Client: Which surface of this bacterial DUF4360 domain-containing protein does the 82-residue minibinder cover?

Consultant: Mostly a set of strands rich in arginine and lysine, with a hydrophobic patch among the charges.

Client: Here is the target: MTWLLRSLLACAGLLCLPAQAQESNGCPAGSYSVISSPDGTTLSILFDQFTVANNANAVSGAQRKVCRITSPLNLPAGYSIGVYRVDYRGFAKLAAKQETALDVQYFLGPRDNAHGRAFKRKIKGPHENDYLFTENIGAGQMKRVGCGAAARLDVSITLSLDGELRRGAAMASLDTTDAAPGAALVYHLNLKPCPS

And here is the starting binder: MSEGDHRAEVRVFQGGELVIDFDVEIDEGEDFHIDPLKPSVPFPSGDALGDVVDKAIDQLEKKFKENPDLFRPDGPPIELEV

In silico complex, binder last:
């Protein structure tokens, strides 16, 4: 009787681990690269796996992935920096009454004095093609960091599928494609000398 | 003036405290344009700040679908609790 309890305890310890909800991460470690140009005027993000997809017969709410990246900026000494343009590219395949949404945010500067922007773009089906979105920031609206303070960029990206997902297989990606090689995200940075 | 332009000031609260204030514009494609984002309080991480903004955008999209007329430049600010 006592030797049966030892076997049950071992099985219980190994087989009864609770299922844990995992966050839908669009950019797991090792699946993206952050590349700063040598002159500090661009910061580019390349993704290998930032894709949402469904199959036509399995629908359980919206498909959603989130990616959050913090990057120091390559800022020459004695300069300030601001974001004046952001480019986003990828691919989407959507049937009628399906859609994808791309929600992109950034914050520039330290947490106690950060400022940023957010954009949400939608692609509605039918659609089967590459996409490119460009956000331009006017010089009067551009906020700057640097001049002795650390310069960093916090990025948050949400990619989602929604609508009548049973209507057909759907997918969207924010990634480098064979047909359009290059960064999925490009931050264009304006450098200016600090005031004397 | 375009009748398709929907704009509003948005105030975002967490536990009754104002944490972010911004302007939103929603165009004819239902694309959202949000600027400036300026936190009213320090956030413990970029993840915490991103989470607040994500929740605010989700609530704004729901409100826009239910009643687009809330998004008026001369209307009262839209207040959100996240």
């Amino acid at each position: 009787m006592t030797w049966l309890l030892r076997s049950l305890l071992a099985c219980a310890g190994l087989l009864c681990l609770p299922a844990q909800a995992q966050e839908s991460n669009g950019c797991p470690a090792g699946s993206y690269s952050v590349i700063s140009s040598p002159d500090g005027t661009t910061l580019s993000i390349l993704f290998d796996q930032f894709t949402v997809a469904n199959n036509a017969n399995a629908v359980s709410g919206a498909q959603r992935k989130v990616c959050r990246i913090t990057s120091p900026l390559n800022l020459p000494a004695g300069y300030s920096i601001g974001v004046y343009r952001v480019d986003y590219r990828g691919f989407a395949k959507l049937a009628a009454k399906q859609e994808t949404a791309l929600d992109v945010q950034y914050f520039l500067g330290p947490r106690d004095n950060a400022h940023g922007r957010a954009f949400k773009r939608k692609i509605k089906g039918p659609h089967e093609n590459d996409y490119l979105f460009t956000e331009n920031i006017g010089a009067g609206q551009m906020k700057r960091v640097g001049c002795g303070a650390a310069a960093r960029l916090d990025v948050s990206i949400t990619l989602s599928l929604d609508g009548e997902l049973r209507r057909g297989a759907a997918m969207a990606s924010l990634d480098t494609t064979d047909a359009a090689p290059g960064a999925a995200l490009v931050y264009h940075l304006n450098l200016k000398p600090c005031p004397s | 003036m375009s009748e398709g332009d929907h704009r509003a000031e948005v105030r975002v609260f967490q536990g009754g405290e104002l944490v972010i204030d911004f302007d939103v514009e929603i165009d004819e494609g239902e694309d959202f344009h949000i600027d400036p984002l300026k936190p009213s309080v320090p956030f413990p991480s970029g993840d915490a700040l991103g989470d607040v903004v994500d929740k605010a955008i989700d609530q704004l999209e729901k409100k826009f679908k239910e009643n687009p007329d809330l998004f008026r430049p001369d209307g009262p600010p839209i207040e959100l609790e996240v």

How do they fit together?

Consultant: The binder's third and fourth strands form backbone hydrogen bonds with target G116, A118 and K120. Its helix lies across target Q105 and F107, and its acidic side chains pair with surrounding positive charges. These structures and all changes in binding are a computational model's predictions, not observations.

Client: What happens with L37->G, in the binder's fourth strand?

Consultant: The mutant ranks far worse than the start. L37 rests against target F107, G116, R117 and A118 and shares a backbone hydrogen bond with G116. With glycine, the binder cannot be placed reliably. Losing the side chain probably removes a hydrophobic anchor and loosens the strand. Leucine stays.

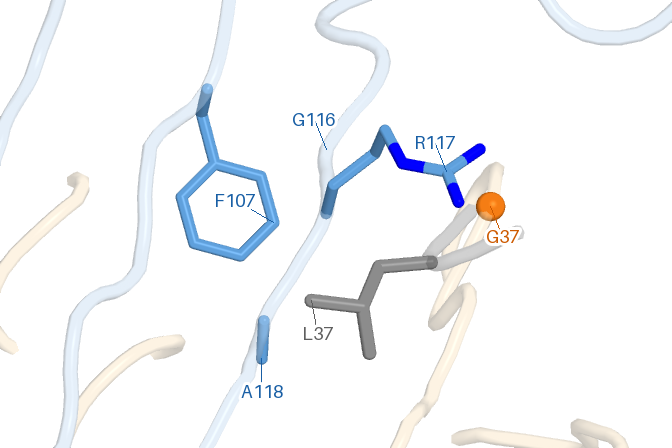
L37->G near target F107, G116, R117 and A118, with the old side chain gray, the new residue orange and target residues blue. These views use one predicted model apiece and draw its polar contacts as dashes; the text goes by what most predictions agree on, which may be fewer bonds.

Client: And K38->S together with S45->A?

Consultant: Predicted affinity decreases sharply, so neither is kept. Originally, strand residue K38 only grazes target A114, and loop residue S45 grazes target R111. The mutant has no dependable bound arrangement. Such light contacts don't explain the loss, and neither edit can be blamed separately.

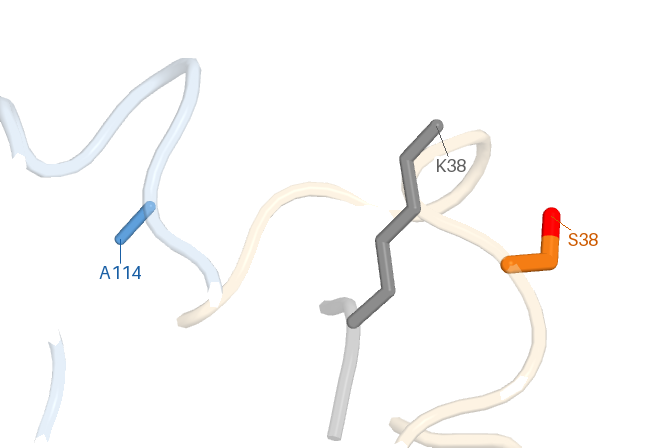
K38->S near target A114, with the mutant laid onto the earlier design's pose.

Client: What about G50->F, in the helix?

Consultant: It outperforms the start in silico by a wide margin and becomes the best design so far. Glycine hardly reaches target R68, Q105 and S156, whereas phenylalanine presses against all three, plus F107, D154 and V155. The ring appears to fill vacant space, and replacing glycine may also steady the helix. Binder D47 trades packing for a salt bridge with target R68, while binder F32 loses its packing against target K120.

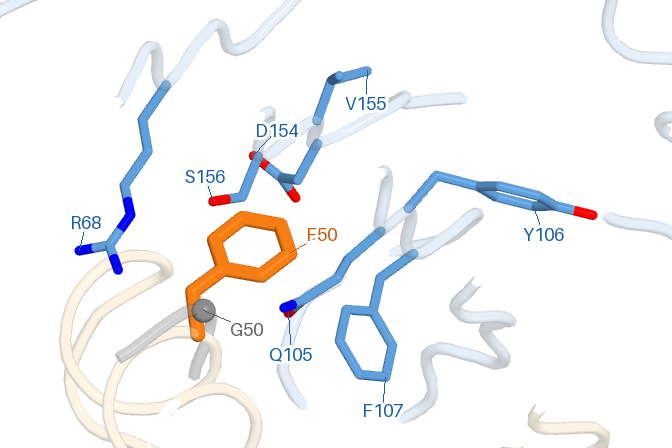
G50->F among target R68, Q105, F107, D154, V155 and S156.

Client: With F50 in place, how does F32->I fare in the third strand?

Consultant: It ranks about level and is not kept. Either residue makes the backbone hydrogen bond to target K120, and isoleucine adds packing there. Binder K38 gains contact with target H115, while binder D35 loses a hydrogen bond to target Q141. Backbone pairing may matter more here than side-chain shape.

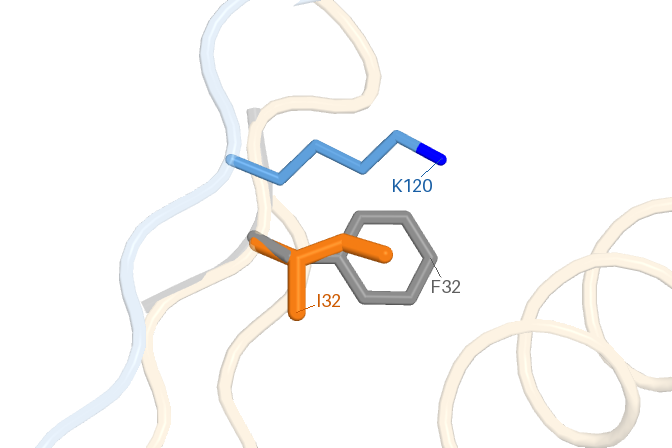
F32->I beside target K120.

Client: And G46->L, in the helix?

Consultant: Predicted affinity is essentially unchanged. A faint contact with target R111 gives way to leucine lying against target D154. A charged aspartate presumably offers a hydrophobic side chain little reward. Glycine stays.

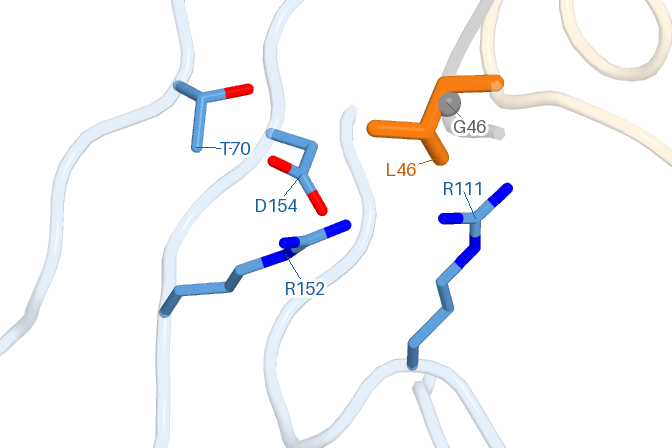
G46->L near target T70, R111, R152 and D154.

Client: What if F32->I comes with H33->S?

Consultant: This mutant ranks better, and both edits join F50 in the best design so far. Histidine only skims target A118, F119, R121 and E135, while serine hydrogen-bonds to R121. Binder I32 keeps its pairing with target K120 and adds a backbone hydrogen bond to R121. These gains seem to outweigh losing binder D31's salt bridge to R121 and binder D35's bond to target Q141. Since F32->I alone is neutral, the benefit likely comes from serine or the combination.

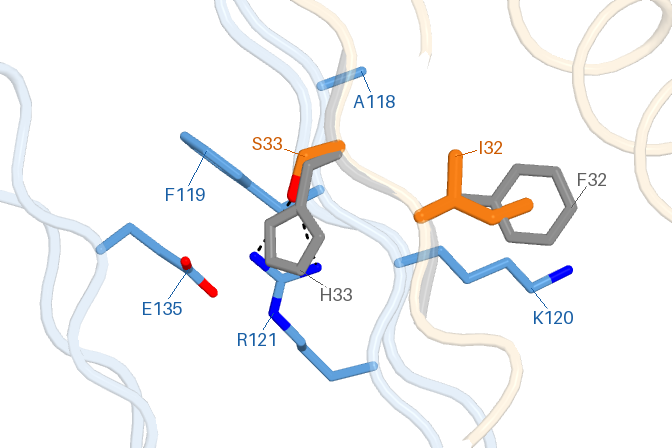
F32->I and H33->S beside target A118, F119, K120, R121 and E135.

Client: How does G46->L do on this background?

Consultant: It is again predicted to be harmless, without being helpful. Leucine exchanges the slight touch on target R111 for packing against target D154, as before, and is left out.

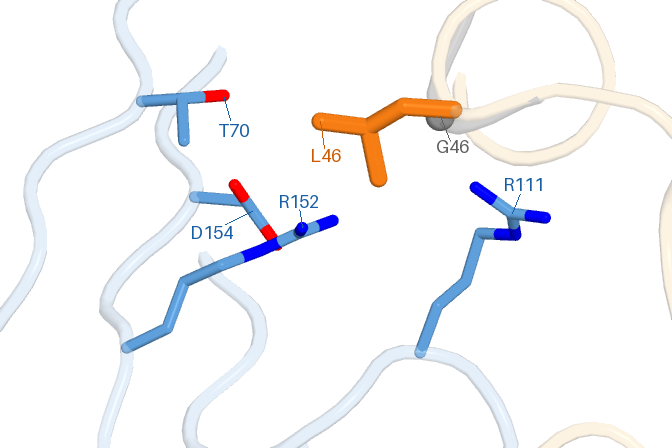
G46->L with target T70, R111, R152 and D154.

Client: What does G29->D do in its loop?

Consultant: The ranking hardly moves, so glycine remains. Both residues sit at the fringe of target K122 and K124. Aspartate complements their charge, but forms no salt bridge, apparently being too distant.

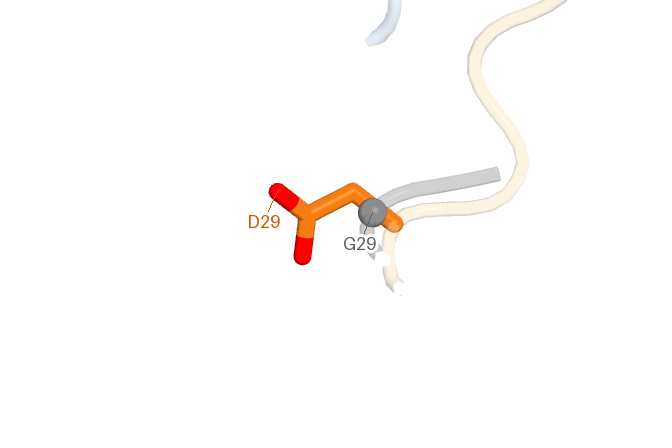
G29->D, with no target residue close enough to be drawn.

Client: How about L37->E with the helix edit I57->Y?

Consultant: The pair underperforms badly in silico and is dropped. Position 37 gives up target F107, G116 and R117, including the backbone hydrogen bond, and forms a salt bridge with target K143 instead. Tyrosine turns isoleucine's marginal contacts into packing against target D103, A118 and K120, with hydrogen bonds to the A118 and F119 backbone. Among other shifts, binder I34 leaves target A118. Losing the leucine anchor is a plausible cause, though tyrosine may contribute.

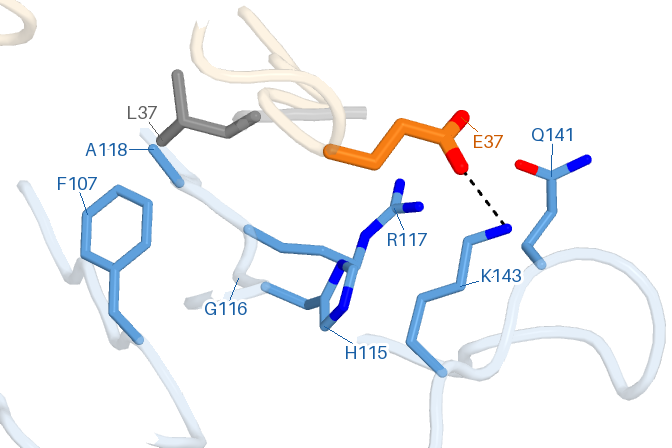
L37->E with target F107, G116, R117, A118 and K143.

Client: And L37->P alone?

Consultant: It is predicted to be very harmful. Proline still meets target F107, but loses leucine's contacts with G116 and R117, and binder P39 comes off F107. The backbone hydrogen bond to G116 also disappears, consistent with proline having no amide hydrogen to donate. Leucine stays, seemingly needed for both packing and strand pairing.

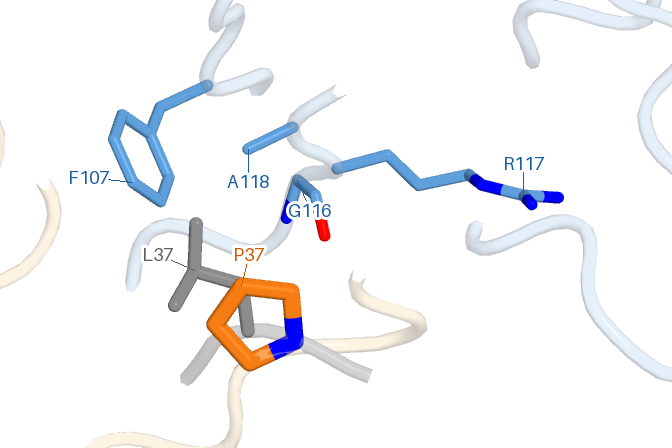
L37->P beside target F107, G116, R117 and A118.

Client: What about D35->R in the third strand with K65->Q in the helix?

Consultant: Predicted affinity holds about steady, and neither is kept. Aspartate's salt bridge to target R117 becomes a close approach of positive charges, although arginine lies against R117 and hydrogen-bonds to target Q141. Glutamine removes lysine's positive charge from near target K122 and makes no lasting contact. The gains and costs may cancel.

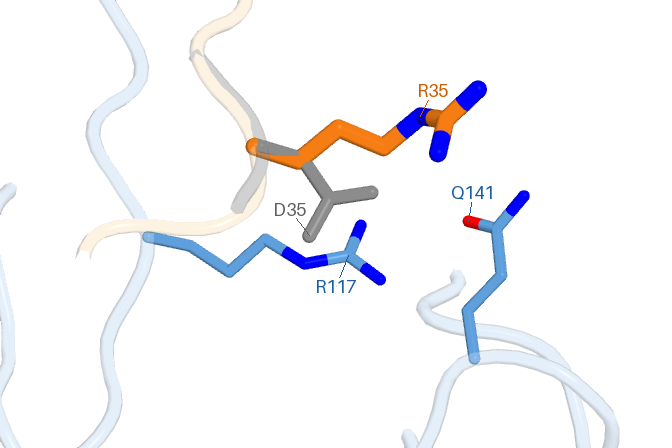
D35->R near target R117 and Q141.

Client: How does S33->K compare?

Consultant: It roughly ties with the best design so far, which keeps serine. Lysine leans on target F119, and the hydrogen bonds from binder positions 32 and 33 to target R121 vanish. Binder D31 regains its salt bridge to R121, perhaps compensating.

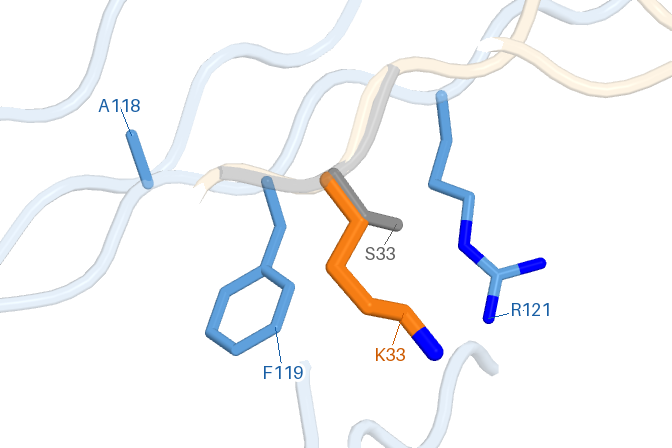
S33->K beside target A118, F119 and R121.

Client: And S33->Q with the loop edit F43->N?

Consultant: Together they are predicted to be harmless, but no improvement. Glutamine only brushes target A118 and F119, and the same hydrogen bonds to R121 give way to binder D31's salt bridge. Asparagine pairs its backbone with target R111, which phenylalanine scarcely reaches. Binder P44 also bonds to R111, and binder I20 meets target F107. Extra contacts need not raise the ranking, and neither edit carries forward.

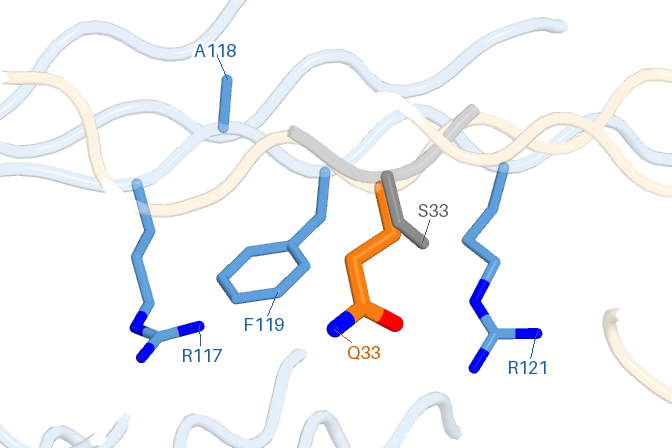
S33->Q near target R117, A118, F119 and R121.

Client: What happens with V53->Y, in the helix?

Consultant: Predicted affinity decreases steeply. Valine sits against target Q105 and F107; tyrosine keeps Q105 but exchanges F107 for A118. The ring is probably too large for valine's place on the hydrophobic patch, so valine stays.

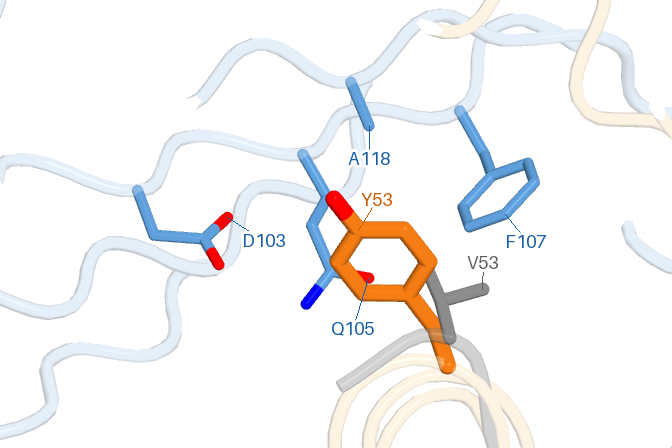
V53->Y among target D103, Q105, F107 and A118.

Client: And I57->Y by itself?

Consultant: It ranks worse and is set aside. Isoleucine lightly touches target D103, Q105, A118 and K120, while tyrosine fits more closely against all but Q105. Those contacts don't explain the decline, though crowding beside the paired strands is possible.

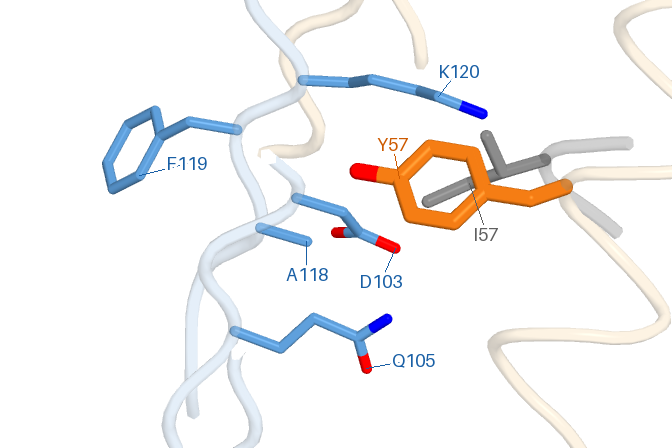
I57->Y near target D103, Q105, A118, F119 and K120.

Client: What about G29->Y with I57->K?

Consultant: This mutant heavily underperforms in silico, and both edits are dropped. Tyrosine, like glycine, remains peripheral to target K122. Lysine gains a salt bridge with target D103 and packing against target A118. Placing a positive charge near target K120 may cost more than the bridge repays, but the edits' effects cannot be separated.

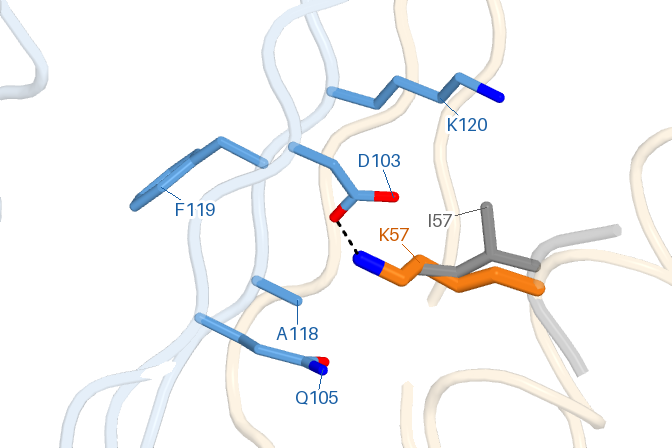
I57->K near target D103, Q105, A118, F119 and K120.

Client: How does D31->N fare in the third strand?

Consultant: It ranks about the same. Like aspartate, asparagine rests against target R121 and hydrogen-bonds to the backbone of target K122. D31 has no salt bridge in this design, which may be why its charge is dispensable. Aspartate is retained.

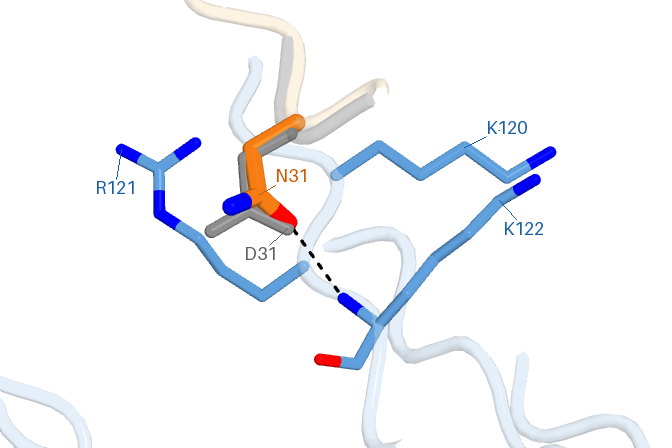
D31->N beside target K120, R121 and K122.

Client: And P36->G, in the loop between the third and fourth strands?

Consultant: Predicted affinity increases, and the edit is kept. Both residues make only glancing contact with target G116, but binder I20, in the second strand, now settles against target F107. Glycine's flexibility may let the neighboring strands seat more comfortably.

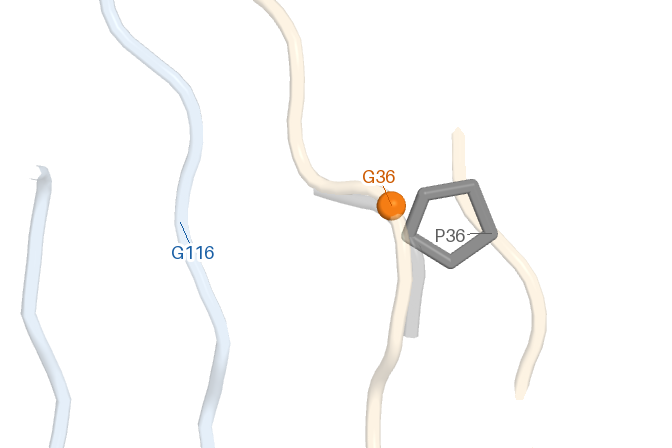
P36->G near target G116.

Client: Which design ranks highest overall?

Consultant: The one carrying F32->I, H33->S, P36->G and G50->F. It ranks far better than the start, and its interface is predicted with confidence. Its sequence is: MSEGDHRAEVRVFQGGELVIDFDVEIDEGEDISIDGLKPSVPFPSGDALFDVVDKAIDQLEKKFKENPDLFRPDGPPIELEV

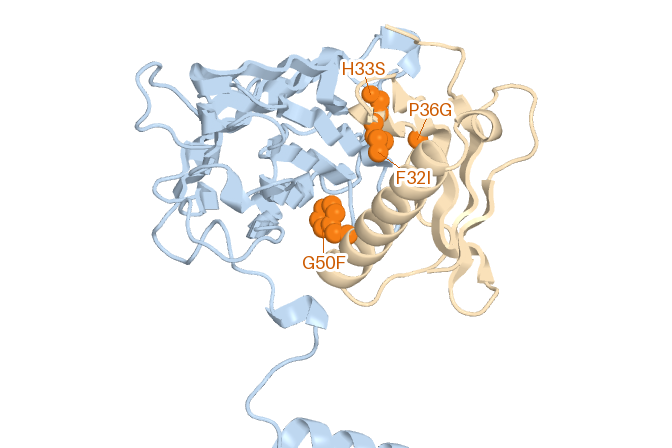
The final complex, with the target pale blue, the binder pale orange and side chains that differ from the start as orange spheres.

Client: So what does this target want from a binder?

Consultant: The predictions favor backbone pairing from binder positions 32, 34 and 37 to target K120, A118 and G116, together with hydrophobic cover for target F107. That cover comes from leucine at 37, phenylalanine at 50 and compact valine at 53, supported by binder I20, P39 and L49. Flexible glycine suits position 36. I32 with S33 is favored over the original pair, although lysine at 33 does about as well.

Around this core, binder E30, D35, D47, D51, D54 and E61 meet the target's positive charges, though no mutant isolates the worth of those salt bridges. The edits at 29, 31 and 46 offer no predicted gain. The predictions argue against glycine or proline at 37 and tyrosine at 53 or 57. They also disfavor three combinations: L37->E with I57->Y, G29->Y with I57->K, and K38->S with S45->A.